Shaping a nanobody against a bacterial nitroreductase

The target is a bacterial oxygen-insensitive NADPH nitroreductase: MIRDLVEKSRSFRGYDPSYRLTEPDLLELVDCARLTPSAMNRQPLKYYLAWEQEETATIQALTKWAGALQQVTLPHAGHYPPAFIVICQDIQISASLNAFLKDVGIAAQTMLLAAAEKGLGGCMVGNFVPESIREALGLPETLVPQLIVAVGKPDETVVLTGMPEDGSTAYYRDENDVHYVPKRPLAELVIPHTVVQAGADSRG

The starting binder is a 114-residue nanobody: QVQLVESGGGLVQVGGSLRLSCVVSGSNFSDSWVGWYRQAPGKRREMVADITDTGFAVYAGSVKGRFTISRDNAKKTSYLQMNNVKPEDTGVYYCRLFSDDDYWGQGTQVTVSS

This is the structural model for those sequences.
């Protein structure tokens, strides 16, 4: 069920080094993303698939992870993602990058949910210099990297938890390297309805 | 307050060398990535080189093998060593600091003459 997939689909920052992915595995994820809504149905996104060790090592070196964890370098050495999908906007279709940021998020989350259904997981990585990624991967100037999706078999524990007493939403880890993600309660997120006094207005 | 000050630009002959410097203040330089970009008249600003906080460097194909980016964290400074310069290297060179936000320097002019 969709709720189970959403609960399983955590941002994982550690991957089983013995579990490799291939192009067909990544194509299956992109095929799901291909079917998602796009603004004006323009479909300006293109996907670069990296599963070979040289390219994945390059992408790993050009990304920063887990900025809120001050004293930990993630992923741990030897536990890097075996694959990445670089979501690019093709500016020949549309040069309006801001107009398609929602498309990028929808596509990325859809791929991660599809990965969770296969017993895999990943992480959206936004902390990179797009020009450096483009140059390193030999991408043309017309393809602008917008978001990088790491994919692999997770080998760390990520737990959803309630909000701590201080109200912090910052993720954190304990001494056993278990990663905790605080979530706001449902009631806090739902905007209360205020009954508008409509008696005078609706008669009019 | 983050400030980036480029220096070392000027006139250089084709085939010559020039070293640009970017001094950064008001940031945690050692955790930041530093890049060099350039803009010729009538053209878009383009990436020349970038170096991560761990020292991984990326170069535009047009300068690879000729230019070298480096950083000195103690001096909060990045250098761009430009060797075997060509006329197409002419432009304003900007330092970029990628951290929590993007910061740009004022630029320094490099002019390559025959």
């Amino acid at each position: 069920m969709i709720r189970d997939l959403v609960e399983k689909s955590r941002s994982f920052r550690g991957y089983d080094p013995s579990y490799r992915l291939t192009e067909p595995d990544l194509l299956e994820l992109v095929d799901c993303a291909r079917l998602t809504p796009s603004a004006m149905n323009r479909q300006p996104l293109k996907y670069y698939l990296a599963w070979e060790q040289e390219e994945t090592a390059t992408i790993q070196a050009l990304t920063k992870w887990a900025g809120a964890l001050q004293q930990v370098t993630l992923p741990h050495a030897g536990h890097y993602p075996p694959a990445f999908i670089v979501i690019c906007q093709d500016i020949q279709i549309s040069a309006s990058l801001n107009a398609f940021l929602k498309d990028v998020g929808i596509a990325a989350q859809t791929m991660l949910l599809a990965a969770a259904e296969k017993g895999l997981g990943g992480c959206m990585v936004g902390n990179f210099v797009p020009e450096s990624i483009r140059e390193a991967l030999g991408l043309p100037e017309t393809l602008v990297p917008q978001l990088i999706v790491a994919v692999g078999k997770p080998d760390e524990t990520v737990v959803l938890t309630g909000m701590p007493e201080d109200g912090s939403t910052a993720y954190y880890r304990d001494e056993n390297d278990v990663h905790y993600v605080p979530k706001r309660p449902l009631a806090e997120l739902v905007i209360p309805h205020t009954v508008v006094q409509a008696g005078a207005d609706s008669r009019g | 307050q983050v400030q980036l000050v480029e220096s070392g630009g000027g006139l250089v002959q084709v085939g010559g060398s020039l070293r640009l410097s970017c001094v950064v203040s008001g940031s945690n330089f050692s955790d930041s990535w530093v890049g060099w970009y350039r803009q010729a008249p009538g053209k878009r600003r383009e990436m020349v080189a970038d170096i991560t906080d761990t020292g991984f460097a990326v170069y535009a194909g047009s300068v690879k093998g000729r230019f070298t980016i480096s950083r000195d964290n103690a001096k909060k400074t990045s250098y761009l060593q430009m060797n075997n310069v060509k006329p197409e290297d002419t432009g304003v060179y900007y330092c970029r600091l990628f951290s929590d936000d993007d910061y740009w320097g004022q630029g320094t002019q490099v002019t390559v003459s025959s």

Residues are numbered sequentially along each chain, not by an antibody scheme. The site on the target includes T58, A61, L62, E131, S132, E135 and A136 in helices, and T63, K64, G67, N127, F128, V129 and E141 in loops.

At the start, the binder's W33 in CDR1 lies across target L62, T63, K64, F128 and V129. In CDR2, F56 and V58 meet target L62, and D50 hydrogen-bonds to target S132. In CDR3, R96 forms a salt bridge with target E131, and F98 rests on target N127, F128 and V129.

All structures and binding outcomes here are computed predictions, not lab measurements. Each step changes the running best, which begins as the starting binder.

If V to F at position 58 goes into the binder, is the complex more or less stable? Result: far less stable, by prediction. The valine sits against target L62 and S132, and the variant cannot be placed reliably on the target. The ring may simply be too large for that space.

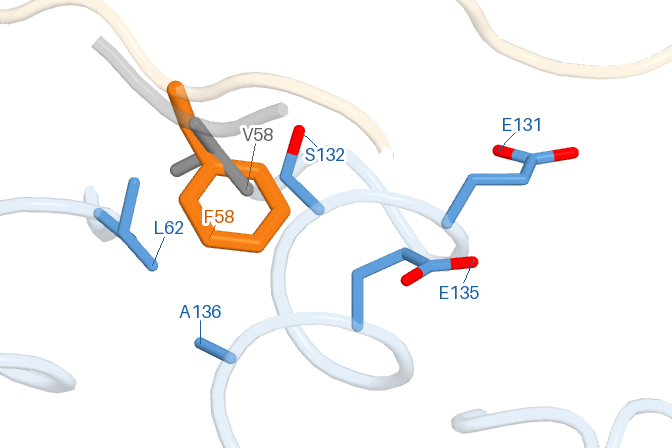
V to F at position 58 near target L62, S132 and A136, with the old side chain gray, the new one orange and target residues blue. Throughout, dashed lines are the polar contacts of just the one model drawn; the description keeps to bonds found in a majority of the models.

How does the variant with F to Y at position 56 bind compared with the running best? Result: it is predicted to bind about as well. Tyrosine keeps target A61 and L62 but leaves T58, and the binder's framework M47 loses target S132. The added hydroxyl brings no evident benefit, so F56 stays.

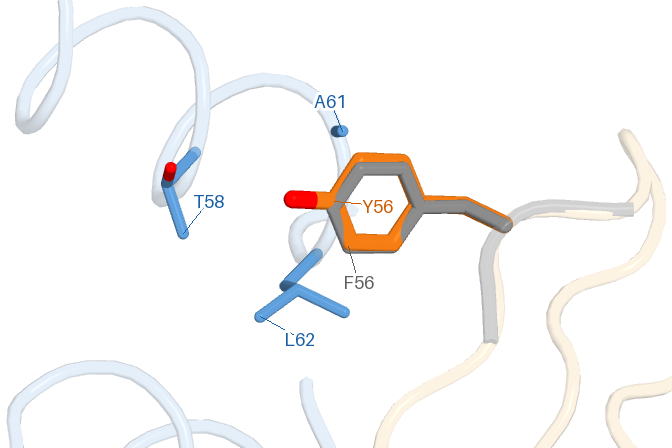
F to Y at position 56, beside target T58, A61 and L62.

Is binding preserved with T to Y at position 52? Result: no, predicted binding is reduced. This CDR2 threonine only grazes target A61 and L62, whereas tyrosine presses on L62 and hydrogen-bonds to S132. However, binder W33 loses target L62, binder F98 loses target F128, and binder E46 nears the like-charged target E141. The big ring seems to gain contacts at its neighbours' expense.

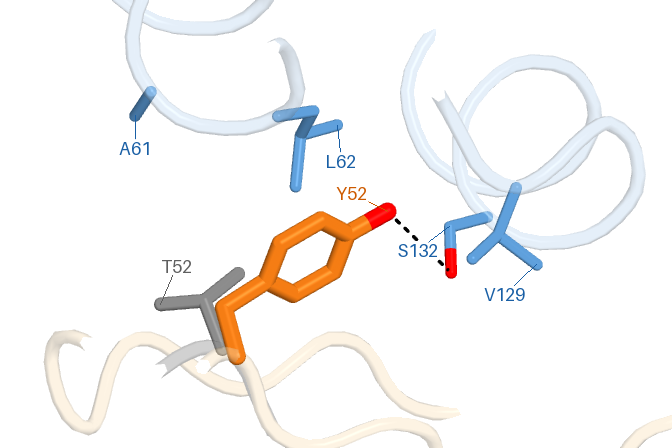
T to Y at position 52, with target A61, L62, V129 and S132.

Do W to M at position 33, F to W at position 56 and F to W at position 98 together compromise binding? Result: yes, modelled binding is compromised. Of the target residues under the old ring, methionine keeps only V129. Binder W56 also leaves target L62, although W98 gains a hydrogen bond to target N127. Uncovering L62 may be the cost, but no single change can be blamed.

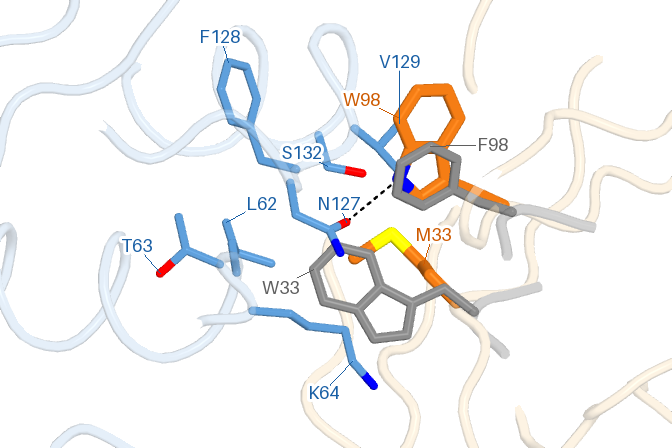
W to M at position 33 and F to W at position 98, with target L62, K64, N127 and V129.

With D to K at position 50, Y to I at position 59 and F to S at position 98, is the complex more or less stable? Result: it is predicted to be far less stable. The changes reverse a charge beside target S132, replace a tyrosine that skims target E135, and remove the ring on target N127, F128 and V129. No dependable structure emerges to show which matters most.

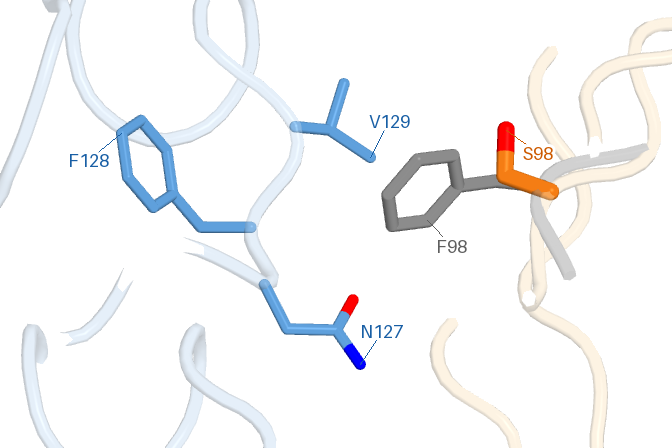
F to S at position 98, laid onto the earlier design's pose beside target N127, F128 and V129.

How does D to V at position 31 compare with the running best? Result: expected binding is about the same. Both residues hydrogen-bond to target K64 through the backbone, which probably explains why the side chain matters little at this CDR1 position. D31 stays.

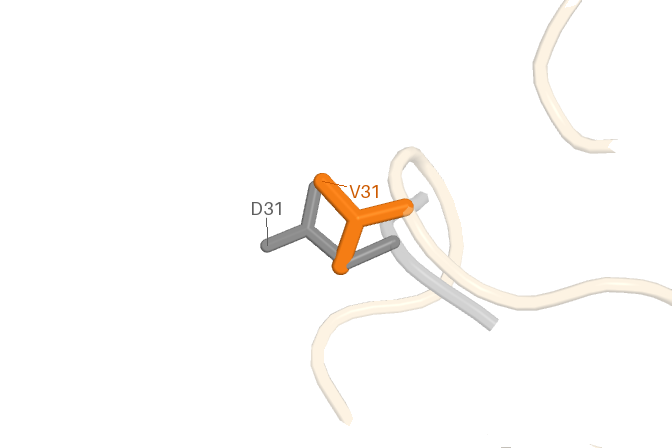
D to V at position 31, with no target residue close enough to draw.

Is binding preserved with F to L at position 98? Result: no, computed binding is reduced. Where the ring covers target N127, F128 and V129, leucine hardly reaches V129, and binder R96 loses its salt bridge to target E131. Being hydrophobic is apparently not enough here.

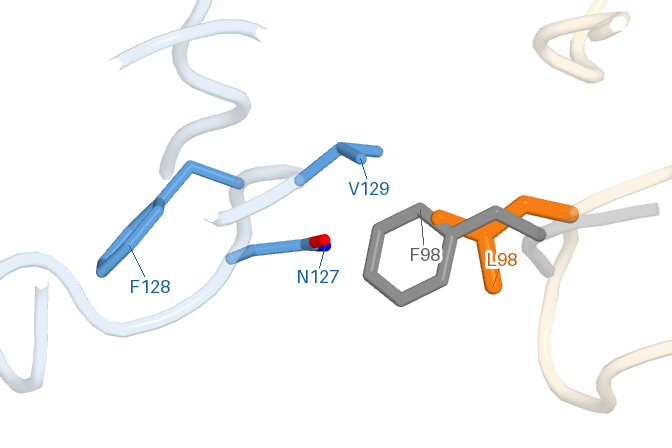
F to L at position 98, against target N127, F128 and V129.

Does F to H at position 98 compromise binding? Result: it doesn't; it strengthens predicted binding. Histidine gives up target F128 but stays on V129 and adds a hydrogen bond to N127. A compact polar ring seems to suit a loop that offers both a greasy surface and a polar partner. This variant becomes the running best.

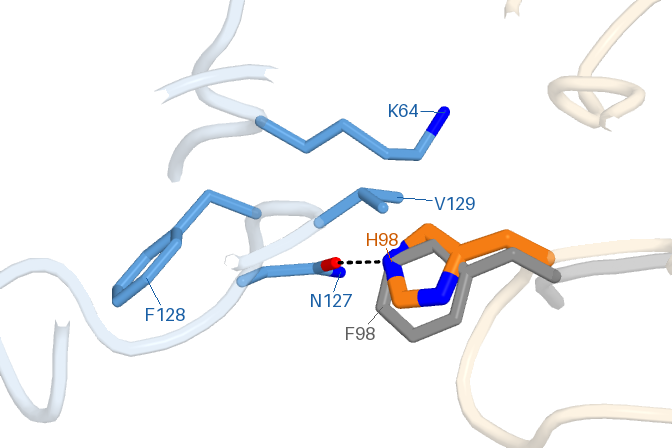
F to H at position 98, with target K64, N127, F128 and V129.

If D to S at position 50, V to I at position 58 and R to N at position 96 go in, is the complex more or less stable? Result: less stable in the model. Serine keeps the hydrogen bond to target S132, and isoleucine holds target L62, S132 and A136 while losing E135. Arginine leans on target V129, but the shorter asparagine finds no lasting partner. That lost reach is a plausible cause, though it is not tested alone.

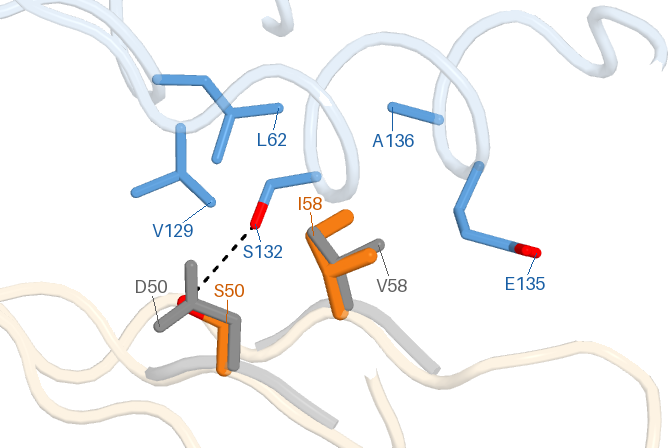
V to I at position 58 and D to S at position 50, with target L62, V129, S132, E135 and A136.

How does the variant with W to F at position 33, F to L at position 56 and V to I at position 58 bind? Result: it is predicted to bind more tightly than the running best. All three new side chains touch target L62, with phenylalanine also on K64 and isoleucine on S132. Each covers less of the target than before, but binder S99 gains a backbone hydrogen bond to target N127. The set may let CDR3 settle better, and all three changes are carried forward.

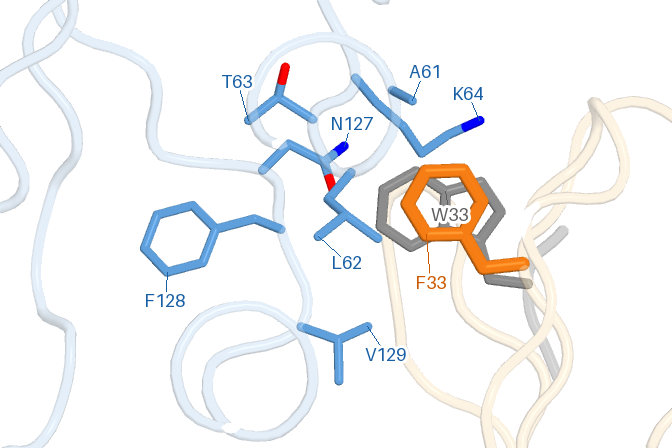
W to F at position 33, among target L62, T63, K64, N127 and V129.

Is binding preserved with F to L at position 33? Result: no, predicted binding falls sharply. Leucine touches target V129 instead of L62 and K64, while binder L56 loses target L62 and binder I58 loses target S132. The phenyl ring appears to brace the surrounding interface.

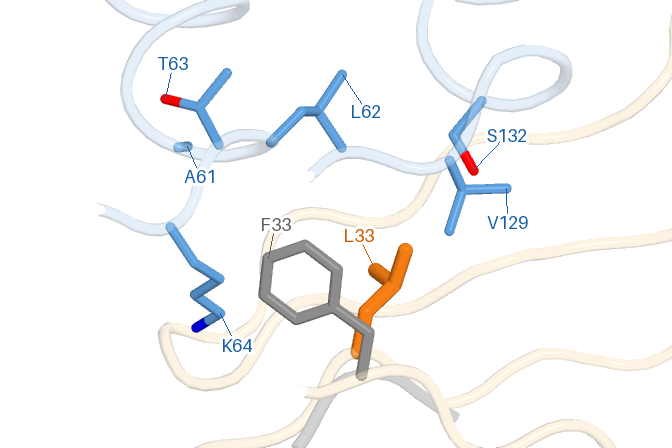
F to L at position 33, with target L62, K64, V129 and S132.

Does T to S at position 52 compromise binding? Result: no, modelled binding is essentially intact. Either residue just brushes target A61 and L62, so threonine's methyl group seems dispensable. Binder F33 picks up target T63 and binder R96 picks up target V129, without clear benefit. T52 stays.

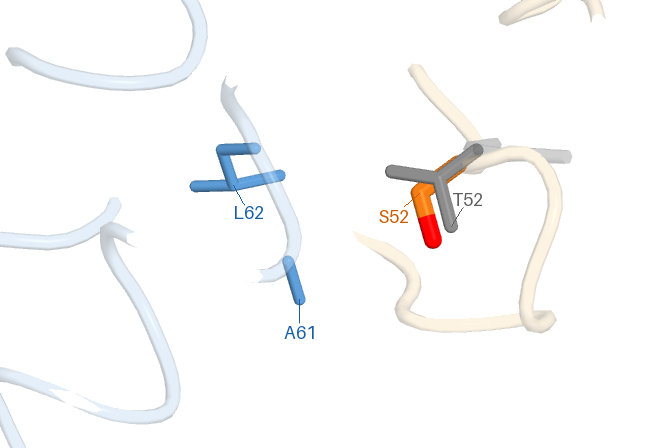
T to S at position 52, beside target A61 and L62.

With F to W at position 33, A to P at position 57 and H to F at position 98, is the complex more or less stable? Result: it is computed to be far less stable. The restored rings touch more of the target, yet the hydrogen bonds from binder H98 and S99 to target N127 vanish. Position 57 makes no consistent contact either way, though proline could strain CDR2. The effects cannot be separated here.

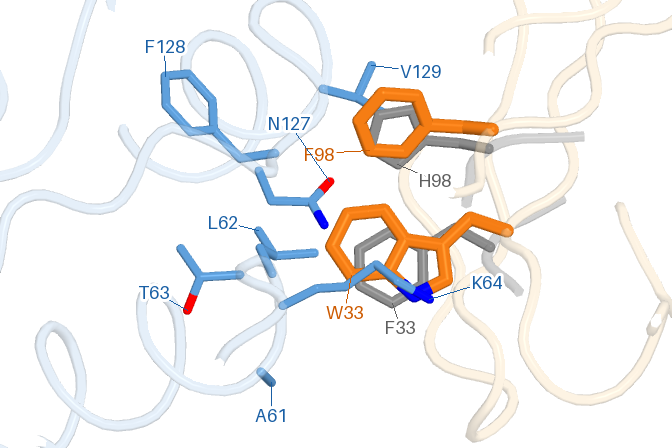
F to W at position 33 and H to F at position 98, with target L62, K64, N127, F128 and V129.

How does the variant with F to S at position 33, R to N at position 96 and D to H at position 100 bind? Result: far more weakly than the running best, by prediction. It lacks the ring on target L62 and K64, the arginine paired with target E131, and an aspartate at the fringe of target N127. The first two look like the costly losses, but the modelled complex is too uncertain to tell.

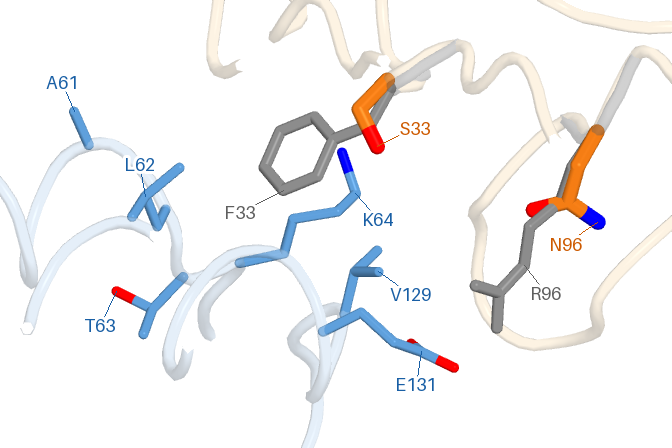
F to S at position 33 and R to N at position 96, laid onto the earlier design's pose near target L62, K64, V129 and E131.

Is binding preserved with H to F at position 98 alone? Result: no, expected binding is reduced. Phenylalanine spreads over target K64, N127, F128 and V129, but it cannot make histidine's hydrogen bond to N127, and the one from binder S99 goes too. Those polar links seem worth more than the wider contact.

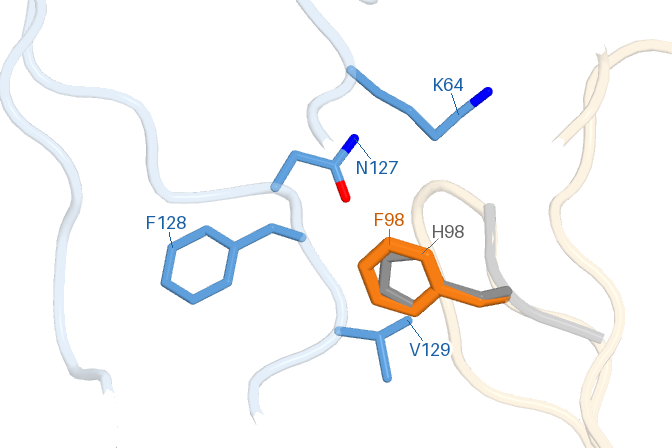
H to F at position 98, against target K64, N127, F128 and V129.

Does D to L at position 50 compromise binding? Result: it doesn't; predicted binding is stronger. Leucine trades the hydrogen bond to target S132 for packing against V129 and S132, and binder R96 also gains contact with target V129. Burying a charge costs energy, so a nonpolar side chain probably fits better beside that valine. This is the new running best.

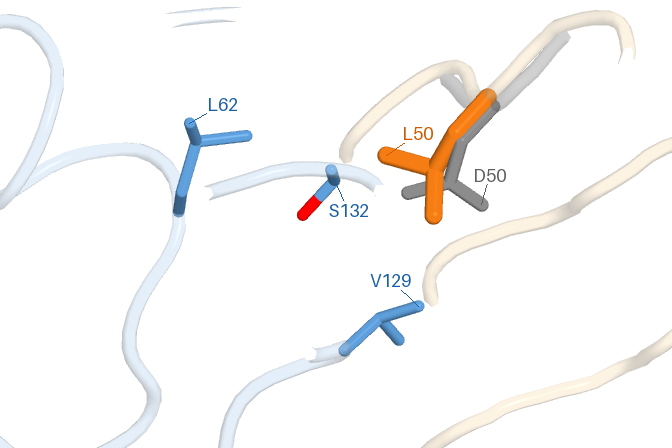
D to L at position 50, with target L62, V129 and S132.

If L to N at position 56 goes in, is the complex more or less stable? Result: less stable in the model. Leucine rests on target L62, while asparagine only skims target A61. The two are similar in size, which points to the loss of hydrophobic contact as the cause.

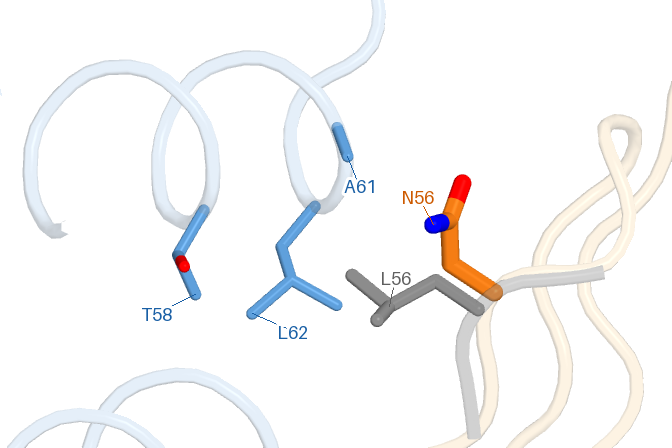
L to N at position 56, beside target T58, A61 and L62.

How does the variant with F to W at position 33 bind compared with the running best? Result: it is predicted to bind more weakly. Tryptophan adds target T63 and V129 to L62 and K64, but binder M47, R96 and S99 lose their links to target E135, V129 and N127, respectively. The larger ring seems to unseat the rest of the interface, so F33 stays.

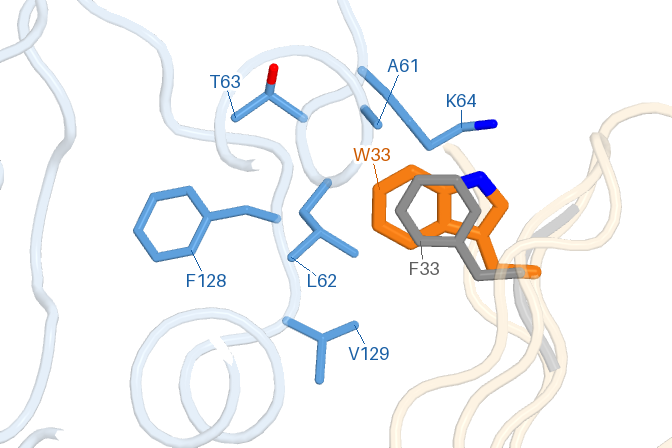
F to W at position 33, among target L62, T63, K64 and V129.

The best design overall carries F33, L50, L56, I58 and H98, and is predicted to bind far better than the start: QVQLVESGGGLVQVGGSLRLSCVVSGSNFSDSFVGWYRQAPGKRREMVALITDTGLAIYAGSVKGRFTISRDNAKKTSYLQMNNVKPEDTGVYYCRLHSDDDYWGQGTQVTVSS

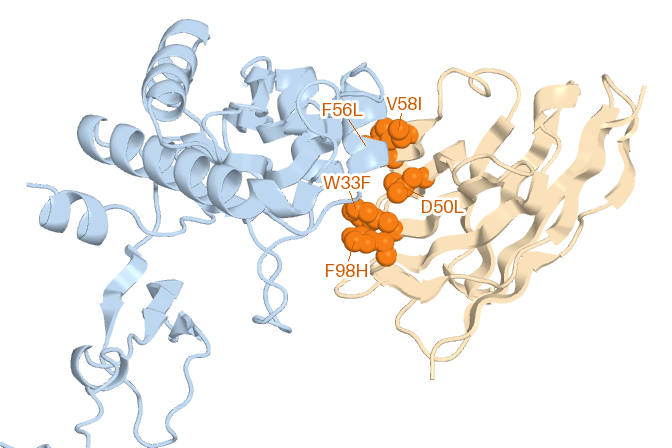
The whole final complex, with the target pale blue, the binder pale orange and side chains that differ from the start as orange spheres.

For this target, the predictions favor moderately sized hydrophobic side chains around its L62 and V129. On the binder, that means phenylalanine at position 33, leucine at 50, a hydrophobic residue such as leucine at 56, and isoleucine or valine at 58. They also favor polar partners alongside: histidine at 98 and the S99 backbone for target N127, and the backbone at 31 for target K64. In the best design, binder R96, Y37 and M47 all meet target E131, though none is tested alone.

The predictions argue against a bulky ring at binder position 52 or 58, tryptophan or leucine at 33, asparagine at 56, and a purely hydrophobic residue at 98. They favor side chains that leave their neighbours' contacts intact over those that merely touch more of the target.